The target is a phosphoribosyltransferase from Spirochaetota.

Target sequence: MKMLEDIKARIREIAFPEIDLIVGIARGGIIPAAMLAGFLKKDLDFIWFQYRNDLHQVVFDSPLCVKLPEKPLSGKKILLVEDRVKTGSTLLKAKEELEKKGGKIISLAVNGKADISLFDENCFPFPWIMNERI

Starting minibinder sequence: SKEEFEKNMKQLKKIEKKVETADAKELDELSDEFIEVVKDALSEFMEKEILNAEEKKQFGFLIKIITKVSKAFKKRLEKLNQ

Predicted complex (target, then binder):
């Protein structure tokens, strides 16, 4: 189990490349992206994909891109933040969408394989996973 | 609930305003508060696979205000480092 301080300590260990903008992959990437934006003192934006309500084929093949950064990204070095990377398909799709807008992407995963991995371990709960009452 | 969402939105707007005049110690405290309020505001959205139309609208407002508050922190930190 990782505590919030374990994640912050790992962030402090990373030698980050030069970054102009942090983009979190909603929804799970929002909190780690906001933390990194504060730590690195960089601008923050988000990209958001959503499944369609007619379910199974649209959800798996072609998620709808609902939110993209509005400003031009040409030449900007972007830290693209995801909480968990399993297959890498969401990360790849987000990278492709941002590259279409001219961004130069450096990926970060809190857990899983990316250009920067805070952890690359078996699945563990994140400390920002919320208040569950049983 | 709509009530909890509006409360969280008000708190985020309040943090944005406080950041504008905060000193370095206050900014550290506001940063922790910001993350906690974002955590609370996101709780309803994090476990749902599909958001309905109203939830999409609320989530859109939430990510916009998160972006604005983060920008306020950056702007204030730049001013303090001058």
């Amino acid at each position: 189990m990782k505590m919030l301080e374990d994640i912050k300590a790992r962030i402090r260990e990373i030698a980050f490349p030069e970054i102009d903008l942090i983009v979190g992959i909603a929804r799970g990437g929002i909190i780690p992206a906001a933390m990194l934006a504060g730590f690195l003192k960089k601008d923050l934006d988000f990209i958001w994909f959503q499944y369609r309500n007619d379910l199974h084929q649209v959800v798996f093949d072609s998620p709808l891109c609902v939110k993209l950064p509005e400003k031009p990204l040409s030449g900007k070095k972007i830290l693209l933040v995801e909480d968990r990377v399993k297959t890498g398909s969401t990360l790849l799709k987000a990278k492709e969408e941002l590259e279409k807008k001219g961004g130069k992407i450096i990926s970060l995963a809190v857990n899983g394989k990316a250009d920067i991995s805070l952890f690359d371990e078996n699945c563990f709960p994140f400390p920002w996973i919320m208040n569950e009452r049983i | 609930s709509k009530e909890e969402f509006e409360k969280n939105m008000k708190q985020l707007k309040k943090i944005e305003k406080k950041v504008e005049t905060a000193d370095a110690k206050e900014l550290d405290e506001l940063s922790d508060e910001f993350i906690e309020v974002v955590k609370d505001a996101l709780s309803e959205f994090m476990e749902k696979e599909i958001l309905n139309a109203e939830e999409k609208k609320q989530f859109g407002f939430l990510i916009k205000i998160i972006t604005k508050v983060s920008k306020a922190f950056k702007k204030r930190l730049e001013k303090l480092n001058q």

Every structure and binding effect described here is computed, not measured.

The first candidate carries Ser31Phe, in the binder's helix 2, where the serine makes no lasting contact with the target. This variant's predicted engagement with the target intensifies. Phe31 rests against target Met35 and Gly38, so the ring probably buries a nonpolar patch that serine is too short to reach. The candidate becomes the parent, the design on which further mutations are made.

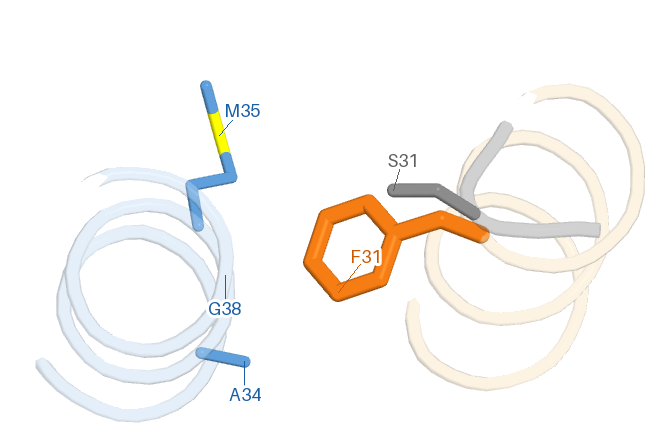
Ser31Phe beside target Ala34, Met35 and Gly38, with the old side chain gray, the new one orange and target residues blue. Throughout, dashed lines are the polar contacts of just the one model drawn; the text follows the consensus of the predictions, so the two can differ.

Ile50Asn changes a binder loop residue that leans on target Tyr51. Placed in the parent, it leaves predicted binding about where it was. Asn50 only grazes target Gln50, Arg52 and Asn53, and binder Lys56 loses target Gln50. The isoleucine's packing seems to contribute little, and the parent stays.

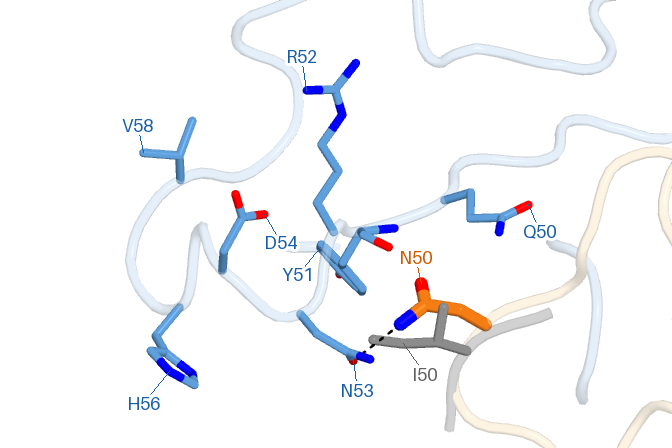
Ile50Asn with target Gln50, Tyr51, Arg52 and Asn53.

Lys39Tyr+Met46Leu+Phe59Tyr alters helices 2 and 3. In the parent, Lys39 touches target Ile31 and Trp128, Met46 meets target Arg27 and Gly28, and Phe59 sits among target Ala26, Arg27, Ile30 and Trp48. With these mutations introduced, predicted affinity falls sharply. The binder can no longer be placed reliably on the target, so no single mutation can be blamed.

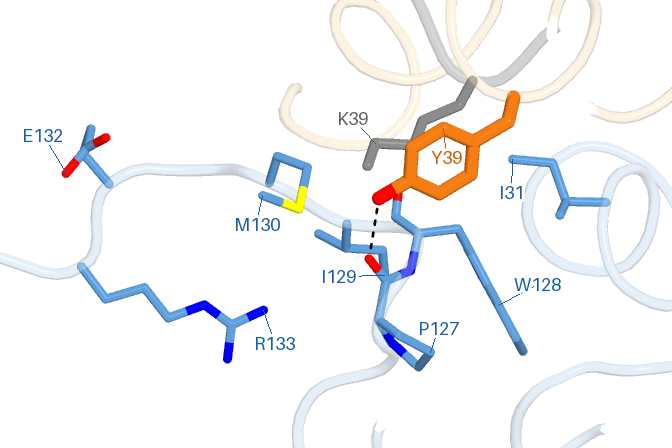
Lys39Tyr with target Ile31, Trp128 and Met130.

Ser70Ala removes the hydroxyl from a helix 3 residue lying against target Leu44. The variant's modelled engagement fades greatly. Ala70 still touches Leu44, while binder Ile35 loses target Met35. The hydroxyl may matter, but the contacts do not explain so large a loss.

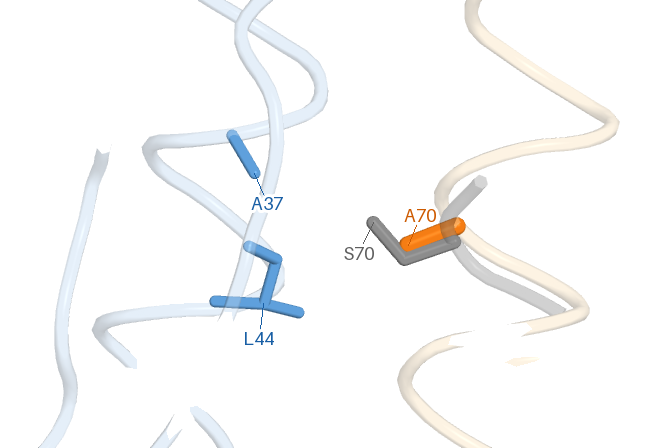
Ser70Ala with target Ala37 and Leu44.

Ile35Tyr replaces a helix 2 residue that covers target Ala34 and Met35. In the parent, it shifts predicted binding unfavorably. Tyr35 reaches target Leu4, Ile31, Met35 and Trp128, but leaves Ala34, and binder Lys39 loses target Ile31. The ring may disturb neighboring packing, so a wider reach need not mean a better fit.

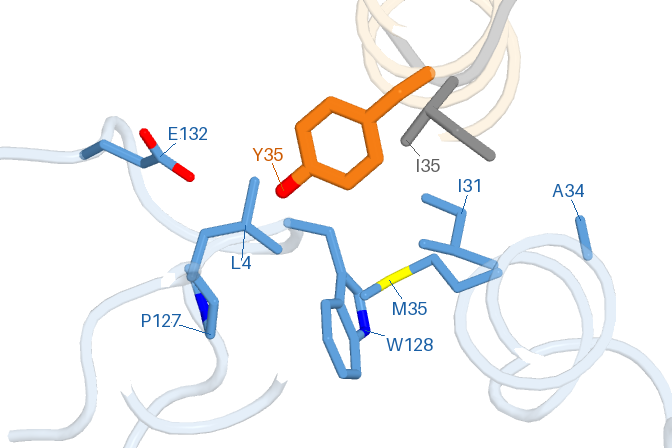
Ile35Tyr with target Leu4, Ile31, Met35 and Trp128.

Next comes Leu42Val+Leu51Arg+Lys71Gln. Leu42 in helix 2 contacts target Ile30 and Ile31, Leu51 in the loop lies on target Trp48, and binder Lys71 in helix 3 sits near the target's own Lys71. With all three introduced, computed affinity drops steeply. Val42 keeps only Ile30, Arg51 trades Trp48 for a backbone hydrogen bond to target His56, and Gln71 hardly reaches the target lysine. Nearby contacts rearrange, with binder Val38 losing target Ile31. Lost nonpolar packing plausibly outweighs any relief of charge repulsion.

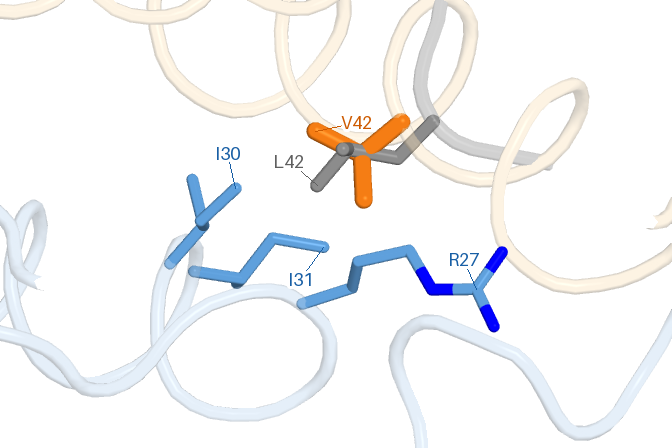
Leu42Val with target Arg27, Ile30 and Ile31.

Asn52Asp puts a negative charge on a binder loop residue with no stable target partner. Engagement is predicted to remain steady. Asp52 finds no partner either, which probably explains why the charge matters so little.

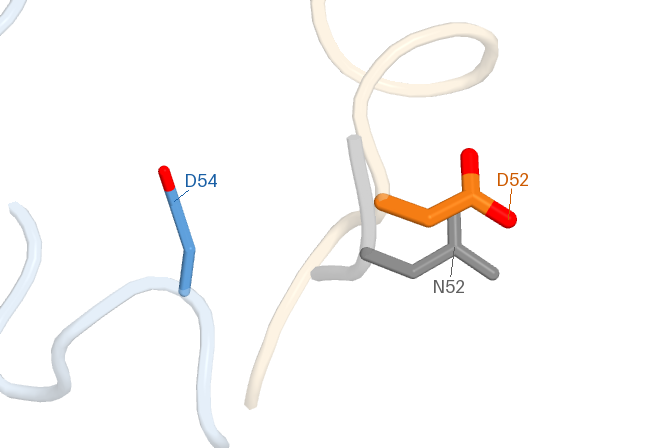
Asn52Asp with target Asp54.

Glu49Gln neutralizes a binder loop residue that makes a backbone hydrogen bond to target Arg27. The mutation leaves modelled binding essentially unchanged. Gln49 keeps the bond, as is reasonable for an interaction that runs through the main chain.

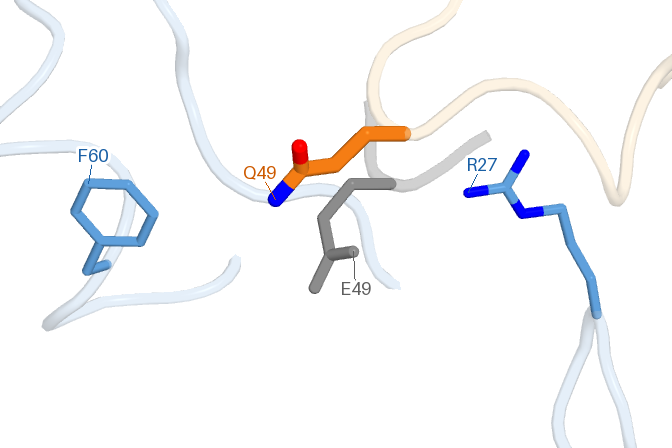
Glu49Gln with target Arg27 and Phe60.

Asn52Leu tries a nonpolar side chain in place of the loop's unengaged asparagine. With it introduced, predicted affinity holds steady. Leu52 also stays free of the target. Binder Ile50 picks up target Arg52, and target Gln50 gains a backbone hydrogen bond from binder Leu51 while losing binder Lys56, apparently to no net effect.

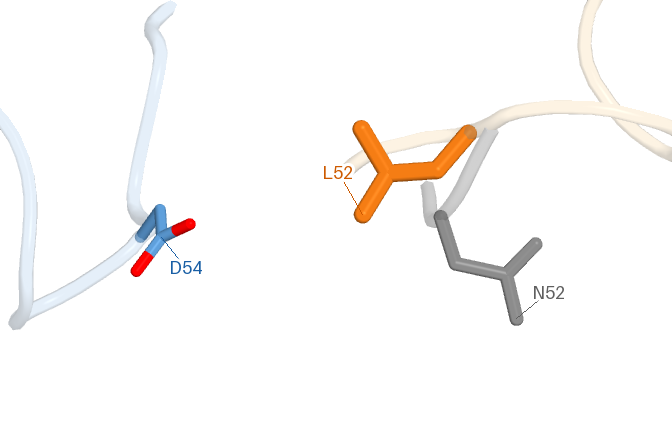
Asn52Leu with target Asp54.

Glu49Lys reverses the charge of the loop residue whose backbone bonds to target Arg27. The variant's computed engagement stays level. Lys49 preserves that bond, although binder Ile35 loses target Ala34 and binder Met46 loses target Gly28. Acidic, neutral and basic residues fare alike here, suggesting that the backbone does the work.

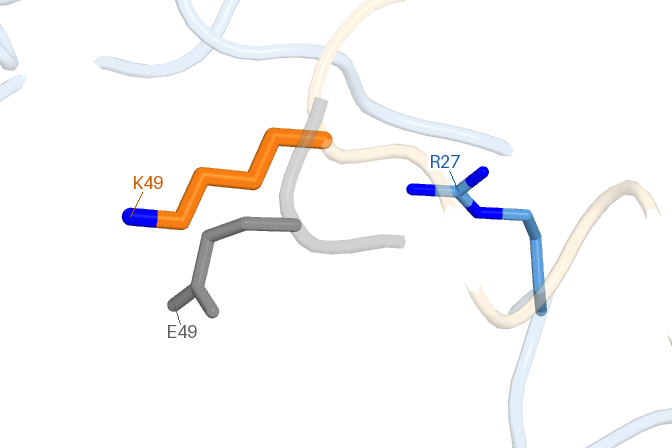
Glu49Lys with target Arg27.

Phe31Leu+Leu42Ala+Lys56Tyr changes the ring on target Met35 and Gly38, the leucine on target Ile30 and Ile31, and a helix 3 lysine on target Trp48 and Gln50. Placed in the parent, the set shifts predicted binding very unfavorably. Leu31 retains only Gly38, and Ala42 scarcely reaches target Ile31. Tyr56 keeps the lysine's partners and adds a hydrogen bond to Gln50. Shrinking two nonpolar side chains may cost more than this bond and some new packing elsewhere repay, though no mutation is isolated.

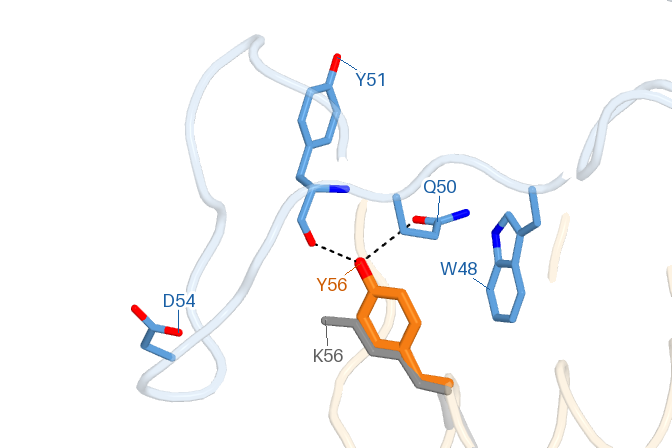
Lys56Tyr with target Trp48, Gln50, Tyr51 and Asp54.

Ile35Trp+Lys39Tyr+Asn52Lys replaces the isoleucine on target Ala34 and Met35, the lysine on target Ile31 and Trp128, and the free loop asparagine. With these introduced, expected affinity falls a long way. No dependable bound arrangement emerges. Since position 52 tolerates other changes, crowding by the two rings on helix 2 is a reasonable guess.

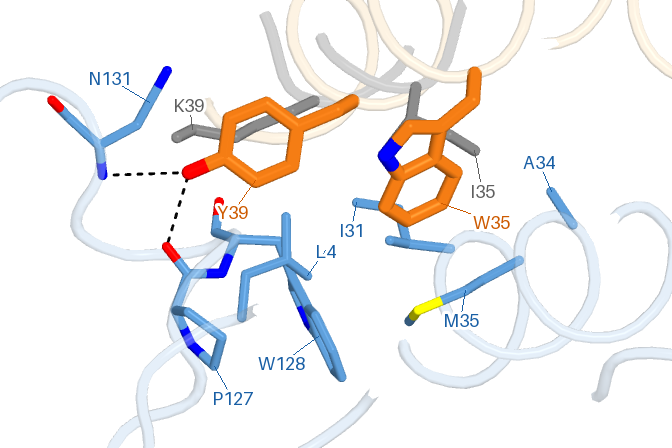
Lys39Tyr and Ile35Trp with target Ile31, Ala34, Met35 and Trp128.

Thr67Val swaps a hydroxyl for a methyl group on a helix 3 residue touching target Phe46. The variant's predicted engagement weakens greatly. Val67 has nearly the same shape and still touches Phe46, so the contacts offer no explanation. The chemistry suggests a role for the hydroxyl.

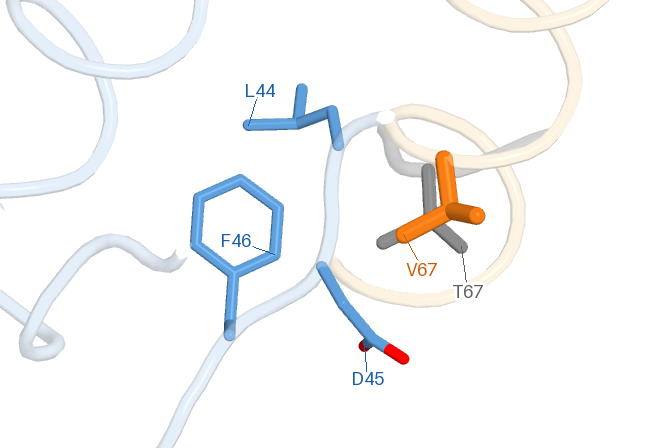
Thr67Val with target Leu44, Asp45 and Phe46.

Phe59Leu removes the helix 3 ring that sits among target Ala26, Arg27, Ile30 and Trp48. In the parent, it leaves computed binding about where it was. Leu59 holds only Arg27 and Trp48, but binder Ile63 now reaches target Ile30, perhaps compensating. The parent keeps Phe59.

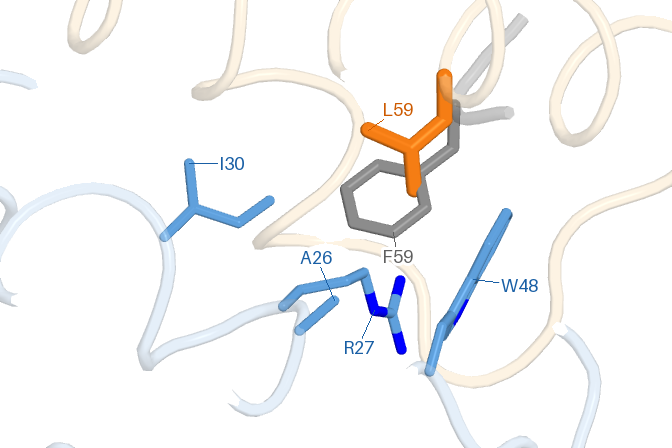
Phe59Leu with target Ala26, Arg27, Ile30 and Trp48.

Ile35Leu+Ser43Phe+Glu47Arg lies wholly in helix 2, where Ile35 covers target Ala34 and Met35 and the other two residues just brush target Met130. With the trio introduced, modelled affinity holds steady. Leu35 keeps both partners, Phe43 skims target Arg133, and Arg47 makes no lasting contact. Leucine appears to stand in for isoleucine, while positions 43 and 47 seem peripheral. None of these is carried forward.

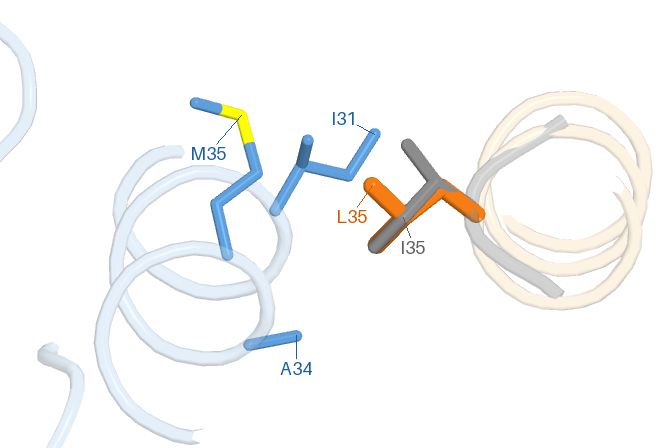
Ile35Leu with target Ile31, Ala34 and Met35.

Ile35Asp+Glu36Phe+Met46Phe changes the same isoleucine, a neighboring glutamate with no stable target contact, and the methionine on target Arg27 and Gly28. Engagement is predicted to fade severely. The modelled complex is too uncertain to yield contacts. A carboxylate against nonpolar target Ala34 and Met35 would probably be costly, but either new ring could also contribute.

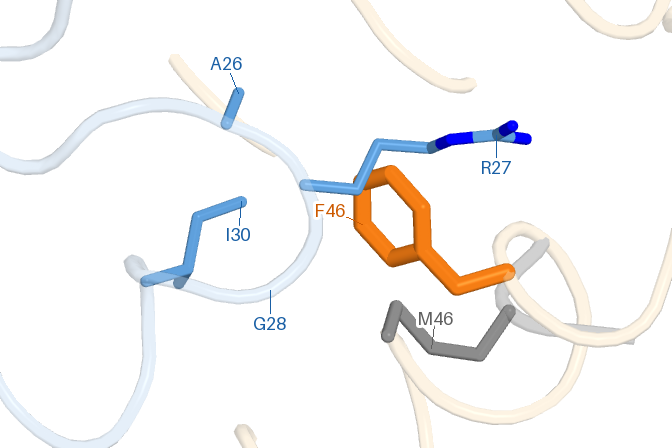
Met46Phe, with the variant overlaid on the parent's pose, beside target Ala26, Arg27, Gly28 and Ile30.

Lys17Glu+Leu51Phe+Ile63Leu combines a helix 1 position lacking target contacts, the loop leucine on target Trp48, and a helix 3 isoleucine on target Phe46. Placed in the parent, the set shifts predicted binding favorably. Glu17 remains out of contact, Phe51 spans target Arg27 and Trp48, and Leu63 reaches target Ile30, Phe46, Trp48 and Lys67. Binder Thr67 gains a hydrogen bond to the backbone of target Leu44, while binder Met46 loses target Gly28 and binder Glu49 loses its bond to target Arg27. Fuller packing around the target's aromatic rings is the likely benefit, although no one mutation can take the credit. This candidate becomes the parent.

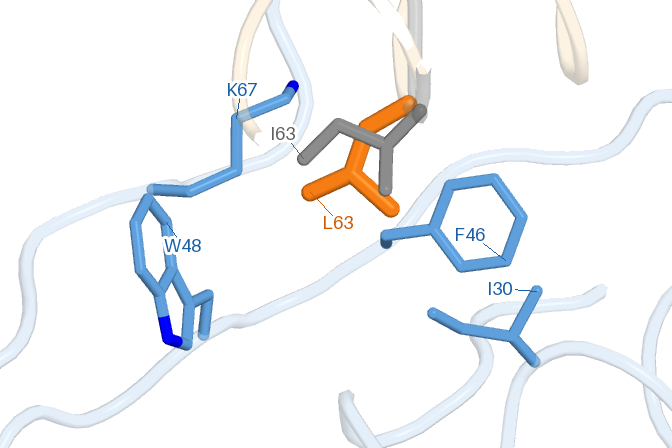
Ile63Leu with target Ile30, Phe46, Trp48 and Lys67.

Phe31Trp+Asp40Gly+Thr67Glu alters the ring on target Met35 and Gly38, an unengaged helix 2 aspartate, and the threonine bonded to target Leu44. With these introduced, predicted affinity drops sharply. Trp31 adds target Ala34, but binder Ile35 loses target Met35. Glu67 gives up the Leu44 bond, lies against target Asp45 and Phe46, and forms a salt bridge with target Lys67. The missing hydroxyl would fit the Thr67Val result, though repulsion from Asp45 or a helix loosened by glycine could also be responsible.

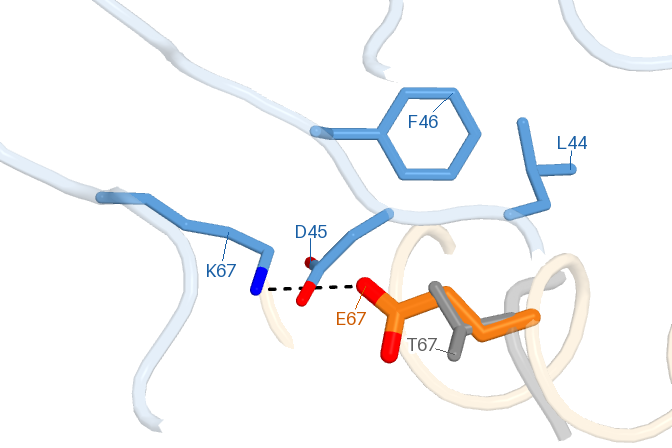
Thr67Glu with target Leu44, Asp45, Phe46 and Lys67.

Phe59Leu returns in the new parent, where the ring still contacts target Ala26, Arg27, Ile30 and Trp48. The variant's expected engagement remains steady. Leu59 again retains Arg27 and Trp48, while binder Lys56 loses target Gln50. A smaller nonpolar side chain seems sufficient in both settings, and the parent is unchanged.

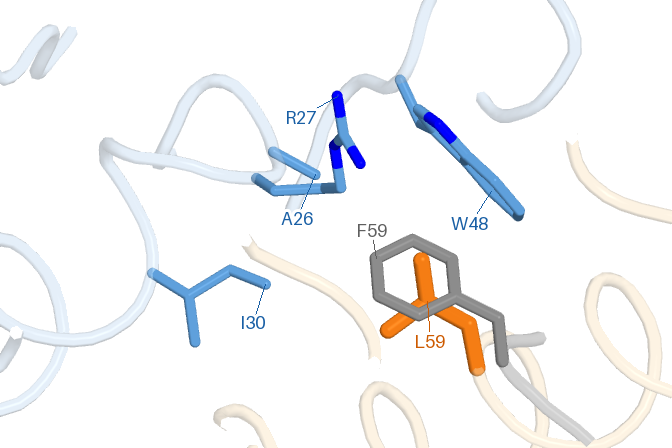
Phe59Leu beside target Ala26, Arg27, Ile30 and Trp48.

The best design overall carries Lys17Glu+Ser31Phe+Leu51Phe+Ile63Leu. It is predicted to bind far better than the starting minibinder, and its interface is modelled with confidence.

Final sequence: SKEEFEKNMKQLKKIEEKVETADAKELDELFDEFIEVVKDALSEFMEKEIFNAEEKKQFGFLLKIITKVSKAFKKRLEKLNQ

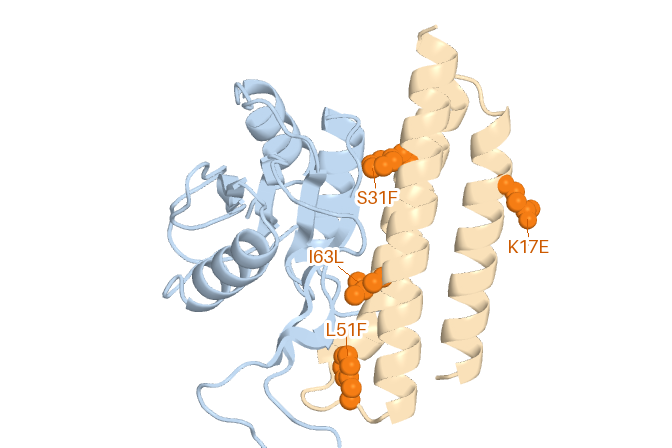
The final complex, with the target pale blue, the binder pale orange and side chains that differ from the start as orange spheres.

The predictions favor a binder that covers two largely nonpolar areas of this target. Against target Ile30, Ile31, Ala34, Met35 and Gly38, helix 2 does best with phenylalanine at 31, the only gain traced to a single mutation, along with isoleucine or leucine at 35 and probably a full-sized leucine at 42. Around target Arg27, Phe46 and Trp48, the favored binder combination is Phe51 with Leu63, plus phenylalanine or leucine at 59.

Beside target Leu44, the predictions favor keeping the binder's small hydroxyl-bearing Thr67 and Ser70. The binder's backbone hydrogen bonds from Phe45 and Lys48 to target Arg27, and its salt bridge from Lys74 to target Asp43, appear in both the starting and final models, though their worth is untested. Binder loop positions 49, 50 and 52 accept the substitutions tried without benefit.

The changes to avoid are tyrosine at binder position 35 and loss of the hydroxyl at 67 or 70. On the weaker evidence of combined mutations, the predictions also disfavor tryptophan or aspartate at 35, tyrosine at 39, smaller residues at 42 and arginine at 51.